Engineer: The target is a gamma-glutamylcyclotransferase AIG2-like domain-containing protein: MPLLFSYGTLRDPRVQRASFGRELSGWEDGLPGYRLELLEISDPHVRDLSGLPAHPIVVESGDVRDTVAGTVFEVTDEELVAADEYEVDDYERVLATLASGARAWVYVRSI

The starting design is a 75-residue minibinder: EAERRATLEMLREGMKPRRLKSQIVRGLRLYVEEFGGDFEAFQAMSLDELIAFLARNPNAFDIYMDFFRLAQPEQ

The two are predicted to dock like this:
Amino acid sequence: MPLLFSYGTLRDPRVQRASFGRELSGWEDGLPGYRLELLEISDPHVRDLSGLPAHPIVVESGDVRDTVAGTVFEVTDEELVAADEYEVDDYERVLATLASGARAWVYVRSI
Amino acid sequence: EAERRATLEMLREGMKPRRLKSQIVRGLRLYVEEFGGDFEAFQAMSLDELIAFLARNPNAFDIYMDFFRLAQPEQ
Repeated sequence: MPLLFSYGTLRDPRVQRASFGRELSGWEDGLPGYRLELLEISDPHVRDLSGLPAHPIVVESGDVRDTVAGTVFEVTDEELVAADEYEVDDYERVLATLASGARAWVYVRSI
Repeated sequence: EAERRATLEMLREGMKPRRLKSQIVRGLRLYVEEFGGDFEAFQAMSLDELIAFLARNPNAFDIYMDFFRLAQPEQ
């Protein structure tokens, strides 16, 4: 069963129900070698309507001592396909080794 | 209705069409949970049809806007 690591709003049960039609089963883990950055929302109307100037995104830090805290979820292959449509072309999905040793998918944006 | 449509048109101008459509459909899953309806029918709608539906339906609009604010952007 594939694993999906989330450091953001996918951890919210409402987002899970909206995206997958169910609440996911998950547990805490970490993503080594990454750090959070804030990516500005460029369109001023979208920014104003969202109420936020920026959103977090993980980027490779170059230092394995950096770790991003998050939650790992058990998902289906079909749910991964749905998540790919959800992320559209803005992110790519990579397979990463988490702090626990688990292998999980992560949506990232390369620098 | 006109105010809701104006807001949705601003989002259409500022977001990629596939991203906006995906986000509206996910918001409408929450709408169907609360008010009922046919989620598969919403999945089959075009972006124009989804915007028209949200503009005419205040409860769907409000649920979508709450989801938009919650889930921008999602990881």

How does it sit?

Analyst: The structures, like every gain, loss or tie, are computed estimates, not measurements. The binder's first helix lies against target His45, Val46 and Leu49. Binder Lys16, Arg18 and Arg19 pair with the target's acidic Asp89 and Asp90, and the second helix continues across target Tyr86, Ala18 and Arg17. The fifth helix spans target Val15 and Leu49, and the tail reaches target Ser6.

Engineer: Binder Gln75 hydrogen-bonds through its backbone to target Ser6. Does Gln75 to Phe make a stronger binder?

Analyst: No, it is predicted to be equivalent. The ring meets target Ala83, Tyr86, Glu87, Tyr91 and Tyr107, so the contacts don't explain the tie. The start remains the running best.

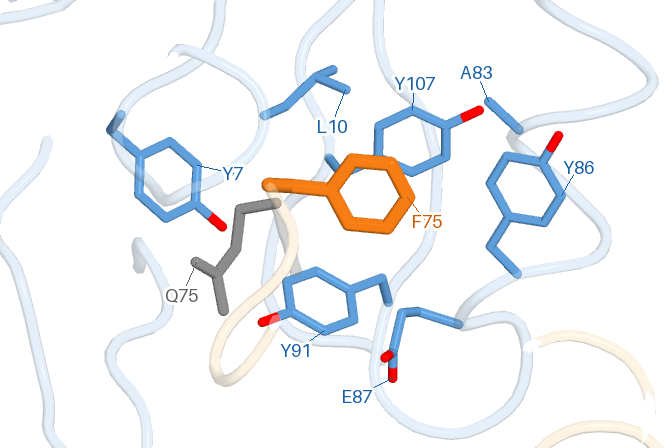
Gln75 to Phe near target Tyr86, Glu87 and Tyr107, with the old side chain gray, the new orange and target residues blue. In every panel, a dashed line is a polar contact in that particular model; the discussion ignores those that don't recur across predictions.

Engineer: Binder Leu30 rests on target Arg17 and Ala18. Is Leu30 to Val worth pursuing?

Analyst: No, predicted binding is worse. Valine reaches only Ala18, and binder Arg29 loses its hydrogen bond to Arg17. Leucine's extra length probably helps seat this helix.

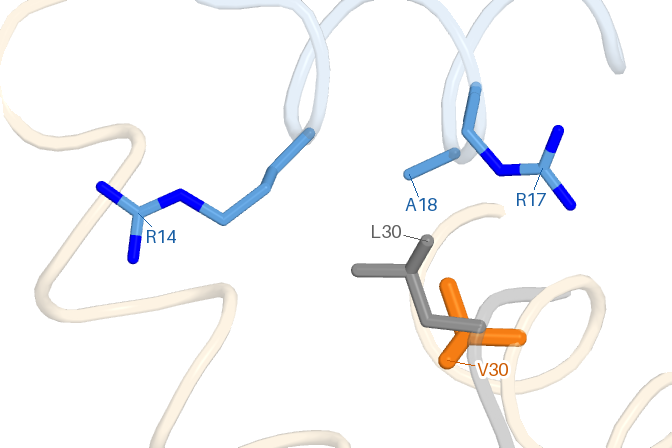
Leu30 to Val beside target Arg14, Arg17 and Ala18.

Engineer: In the binder's tail, Pro73 touches target His55. How would you categorise Pro73 to Gly?

Analyst: As affinity-enhancing in the predictions, and it becomes the running best. Glycine's backbone hydrogen-bonds to target Thr9, as does binder Leu70's. Removing the proline ring frees an amide and may let the tail settle closer.

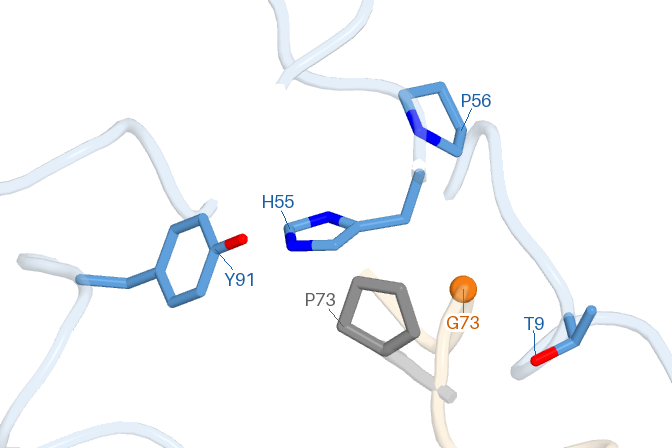
Pro73 to Gly beside target Thr9 and His55.

Engineer: This step combines Met10 to Arg, Ser22 to Ala and Glu74 to Pro. The methionine touches target His45, the serine grazes target Tyr86, and the glutamate bonds through its backbone to target Thr9 and Leu10, near Glu87. Is binding affected?

Analyst: It seems so: predicted binding improves, and all three carry forward. Arg10 keeps the His45 contact, Ala22 sits against Tyr86, and Pro74 meets target Tyr7 and Tyr91. Removing a negative charge near Glu87 may help, but no substitution can take sole credit.

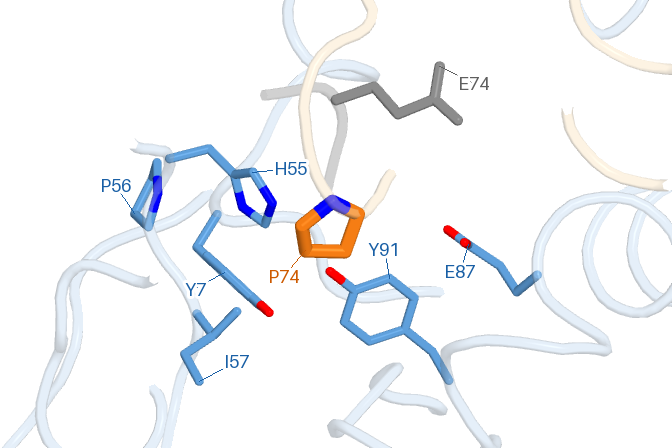
Glu74 to Pro near target Tyr7, Glu87 and Tyr91, with the old binder laid onto the new pose.

Engineer: Take Arg19 to Met, Arg29 to His and Gln75 to Asn. Arg19 pairs with target Glu87 and Asp90, Arg29 touches target Ala18 and Gly21, and Gln75 lies against target Ala83, Tyr86 and Glu87. True or false: this outperforms the running best.

Analyst: False, it is expected to underperform. Met19 cannot form the salt bridges, His29 loses Gly21, and Asn75 loses Ala83 and Tyr86. Any of these could contribute.

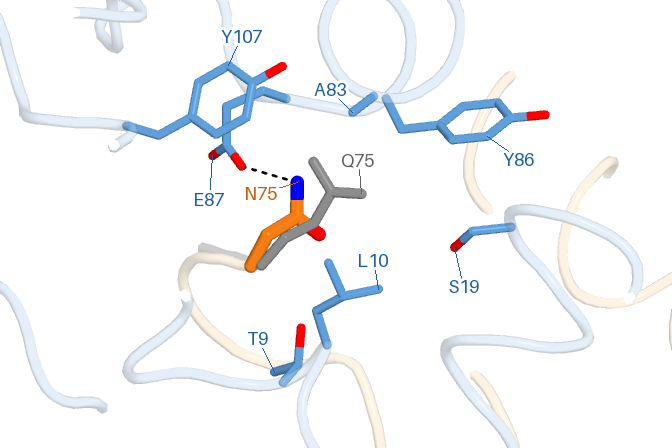
Gln75 to Asn among target Ala83, Tyr86 and Glu87.

Engineer: Binder Lys16 engages target Asp89 and Asp90, while binder Ala22 and Gln23 touch target Tyr86. With Lys16 to Ser, Ala22 to Thr and Gln23 to Leu, would it hold more firmly?

Analyst: No, far less firmly, as modelled. Ser16 has no lasting contact, Thr22 meets target Glu85, and Leu23 cannot hydrogen-bond to Tyr86. Binder Arg19 also loses its salt bridges, so weaker charge pairing is a plausible cause.

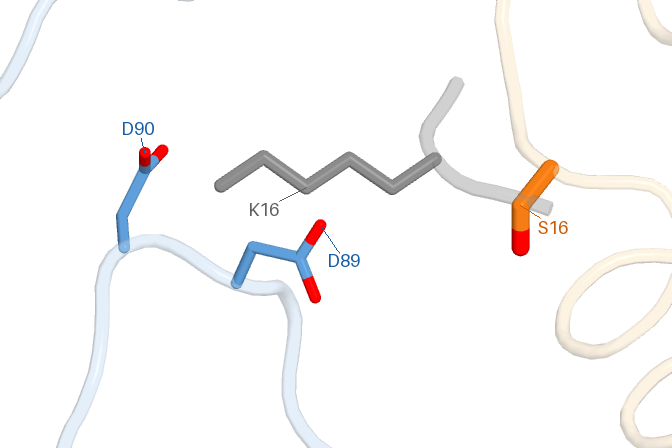
Lys16 to Ser beside target Asp89 and Asp90.

Engineer: Leu11, in the binder's first helix, touches target Val46 and Leu49. Is Leu11 to Phe stronger than the running best?

Analyst: No, it is predicted to be far weaker. The ring keeps only Leu49, which binder Thr7 lets go. Its bulk may displace the helix.

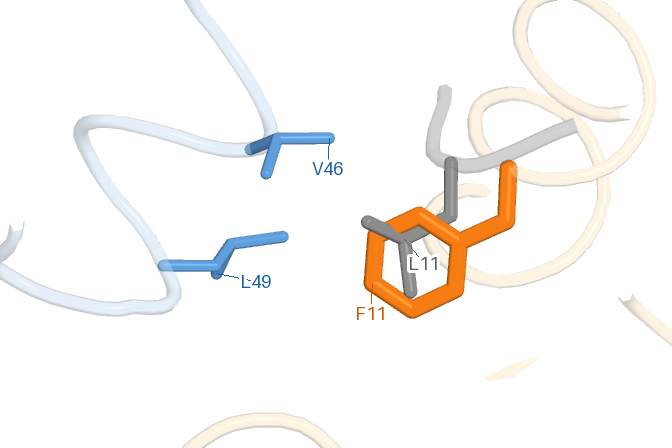
Leu11 to Phe beside target Val46 and Leu49.

Engineer: Is Leu11 to Val, facing that same pair, worth pursuing?

Analyst: Not for binding, which is computed as about unchanged, so leucine stays. Valine only brushes target Leu49, suggesting that close packing here is dispensable.

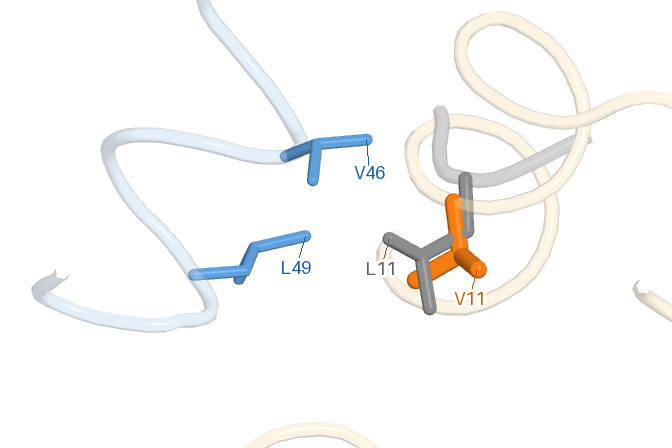
Leu11 to Val beside target Val46 and Leu49.

Engineer: In the running best, Gln75 touches target Ala83, Tyr86 and Glu87, with backbone bonds that include target Thr9 and Leu10. Categorise Gln75 to Phe in this setting.

Analyst: Affinity-enhancing, by prediction, and it becomes the running best. The backbone bonds persist, while the ring fits among target Leu10, Phe20, Ala83, Tyr86, Glu87 and Tyr107. The same substitution ties in the starting design, so the intervening changes probably position it to use this largely hydrophobic pocket.

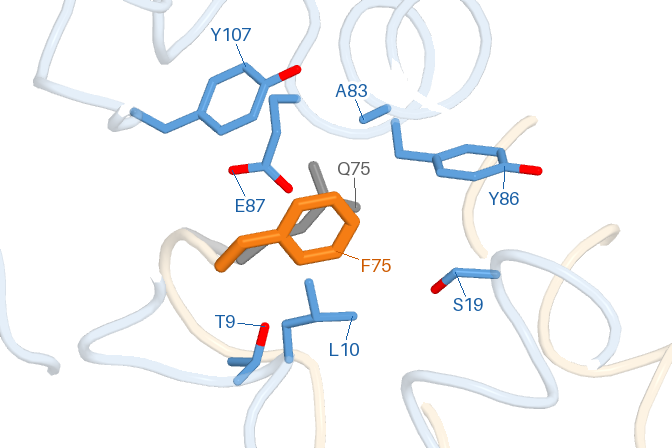
Gln75 to Phe among target Leu10, Ala83, Tyr86 and Tyr107.

Engineer: Binder Leu11 now touches just target Leu49. Does Leu11 to Gln affect binding?

Analyst: It seems to: modelled binding weakens. Glutamine still reaches Leu49, but binder Lys16 loses its salt bridge to target Asp90. A polar amide probably suits this greasy patch less than leucine or valine does.

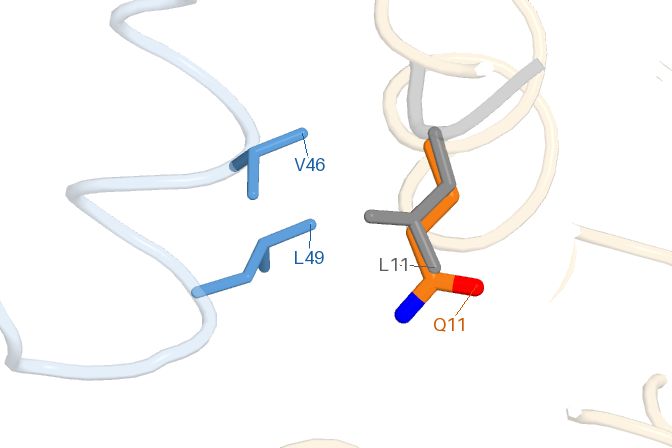
Leu11 to Gln beside target Val46 and Leu49.

Engineer: Binder Gly73 now only skims target Thr9, His55, Glu87 and Tyr91. True or false: Gly73 to Gln beats the running best.

Analyst: False, it is predicted to bind worse. Glutamine contacts target Thr9, His55 and Pro56, but its binder neighbours Gln72 and Pro74 lose target Leu52 and Ile57, respectively. A side chain here seems to crowd the tail.

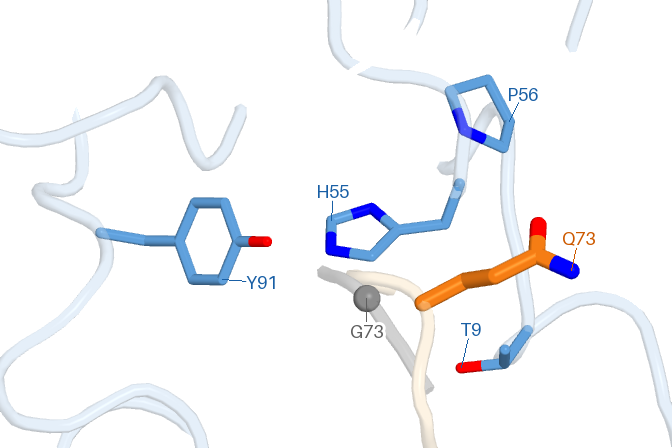
Gly73 to Gln among target Thr9, His55 and Pro56.

Engineer: Binder Arg10 leans on target His45. Would Arg10 to Ser give a firmer hold?

Analyst: No, the expected hold is about the same, and arginine stays. Serine also touches His45, so neither length nor charge appears necessary.

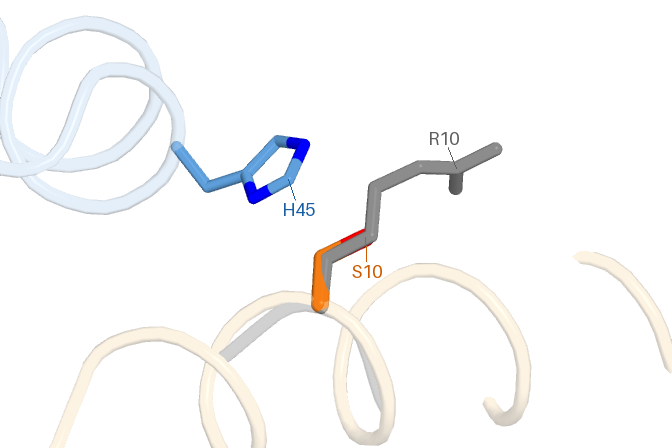
Arg10 to Ser beside target His45.

Engineer: Glu33, in the binder's second helix, forms a salt bridge with target Arg17. Is Glu33 to Leu stronger?

Analyst: No, equivalent in predicted binding, and glutamate stays. Leucine hardly reaches Arg17, suggesting the bridge adds little.

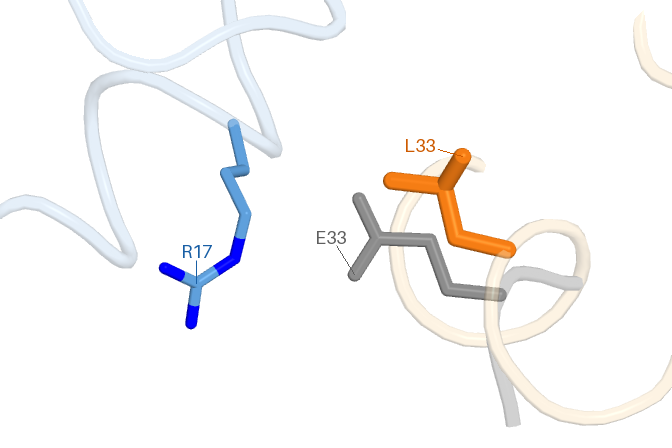
Glu33 to Leu beside target Arg17.

Engineer: Back to binder Gly73 and its light contacts around target His55. Is Gly73 to Tyr worth pursuing?

Analyst: No, computed binding is far worse. Tyrosine reaches target Ile41, His55 and Val88, but binder Lys16 and Arg19 lose their bridges to target Asp90. With proline and glutamine also behind glycine, space or backbone freedom probably matters most here.

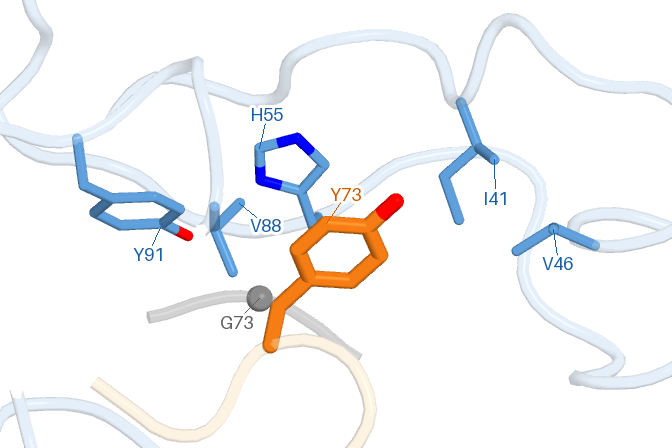
Gly73 to Tyr among target Ile41, His55 and Val88.

Engineer: Binder Phe75 occupies the pocket by target Leu10 and Phe20. Categorise Phe75 to Arg.

Analyst: Strongly affinity-reducing, as predicted. Arginine pairs with target Glu87 but loses most of the packing and several backbone bonds. One salt bridge apparently cannot replace a well-enclosed ring.

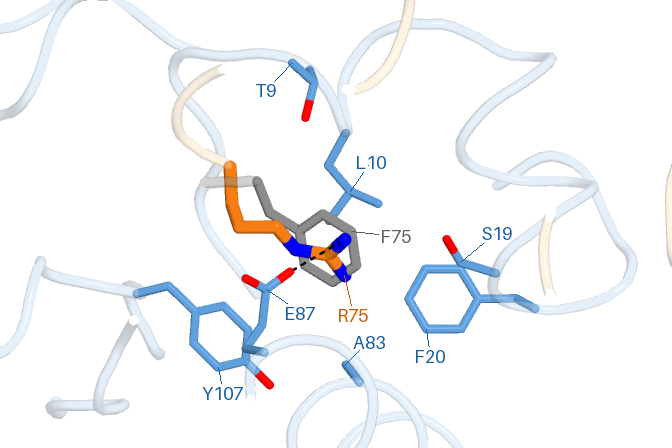
Phe75 to Arg among target Leu10, Phe20, Glu87 and Tyr107.

Engineer: This step has Met15 to Leu, Arg26 to Pro and Glu33 to Asp. Met15 grazes target Val46, Arg26 contacts target Ala18, Ser19 and Tyr86, and Glu33 pairs with target Arg17. Does binding change?

Analyst: It seems to: predicted binding weakens greatly. Leu15 settles against Val46, but Pro26 loses the Ser19 hydrogen bond and Asp33 loses Arg17. Proline may distort the second helix, though its effect isn't isolated.

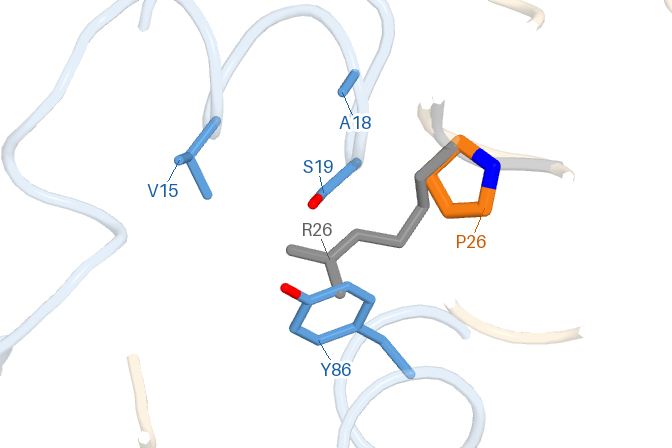
Arg26 to Pro near target Ala18, Ser19 and Tyr86.

Engineer: Binder Arg18 touches target Val88. In the binder's fifth helix, Phe68 covers target Val46, Leu49 and Ser50, and Leu70 meets target Arg14. True or false: Arg18 to Glu, Phe68 to Ala and Leu70 to Met together outperform the running best.

Analyst: False, the variant is expected to fall far behind. Met70 adds target Val15, but Glu18 disengages and Ala68 keeps only Leu49. Losing the ring and placing an acid near the target's acidic loop could both hurt.

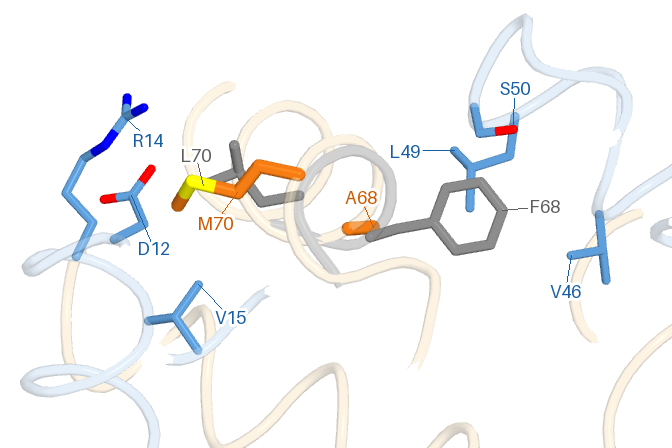
Leu70 to Met and Phe68 to Ala near target Arg14, Val15, Val46 and Leu49.

Engineer: Binder Lys16 pairs with target Asp90, binder Arg69 bonds to target Leu49's backbone, and binder Phe75 fills its pocket. With Lys16 to Asn, Arg69 to Glu and Phe75 to Tyr, would the hold be firmer?

Analyst: No, the modelled hold is far weaker. That salt bridge and hydrogen bond both disappear. Tyr75 bonds to target Ser19 but loses target Phe20 and Tyr86. The three effects can't be separated.

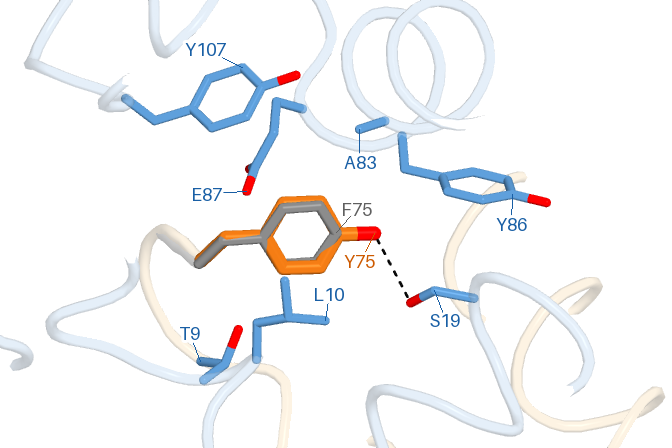
Phe75 to Tyr among target Leu10, Ser19 and Tyr86.

Engineer: Consider Lys16 to Pro, Pro74 to Met and Phe75 to Gln. Lys16 and Phe75 start as before, and Pro74 rests on target Tyr7, Ile57 and Tyr91. Is this a stronger binder?

Analyst: No, it is predicted to be far weaker. Pro16 loses the salt bridge, Met74 turns toward target Leu10, Val15 and Tyr86, and Gln75 moves to Tyr7 and Tyr91. The rearranged tail and missing charge may both contribute.

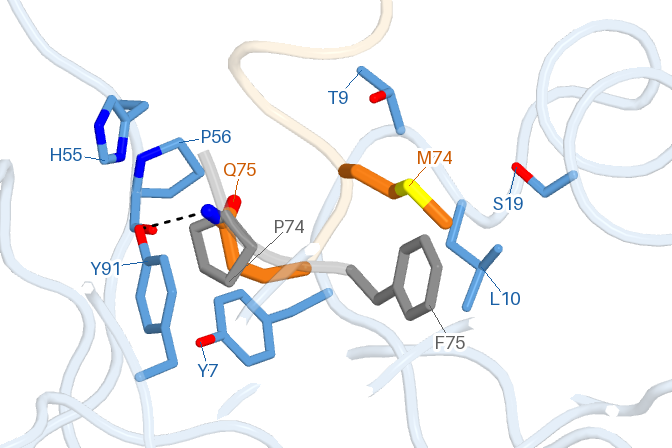
Phe75 to Gln and Pro74 to Met near target Tyr7, Leu10 and Tyr91.

Engineer: Which design is best overall?

Analyst: The one carrying Met10 to Arg, Ser22 to Ala, Pro73 to Gly, Glu74 to Pro and Gln75 to Phe. It is predicted to bind far better than the start, with a confidently modelled interface: EAERRATLERLREGMKPRRLKAQIVRGLRLYVEEFGGDFEAFQAMSLDELIAFLARNPNAFDIYMDFFRLAQGPF

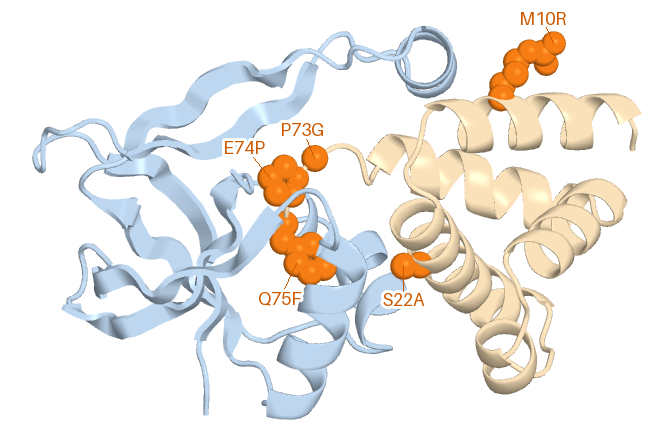
The final complex, with the target pale blue, the binder pale orange and side chains that differ from the start as orange spheres.

Engineer: What does this target want from a binder?

Analyst: The predictions favor a tail whose backbone bonds along target Gly8 to Leu10, with glycine at binder position 73 and phenylalanine at 75 in the hydrophobic pocket. That ring helps only after the earlier changes, which include Pro74 against the target's tyrosines.

They also favor keeping binder Lys16 and Arg19 positive opposite target Asp89 and Asp90, and binder Phe68 over target Val46 and Leu49, though that evidence comes from combined substitutions. Binder position 30 prefers leucine to valine, position 11 accepts either, and positions 10 and 33 show some tolerance.

They argue against larger residues at 73, arginine at 75, phenylalanine or glutamine at 11, and probably proline within the second helix.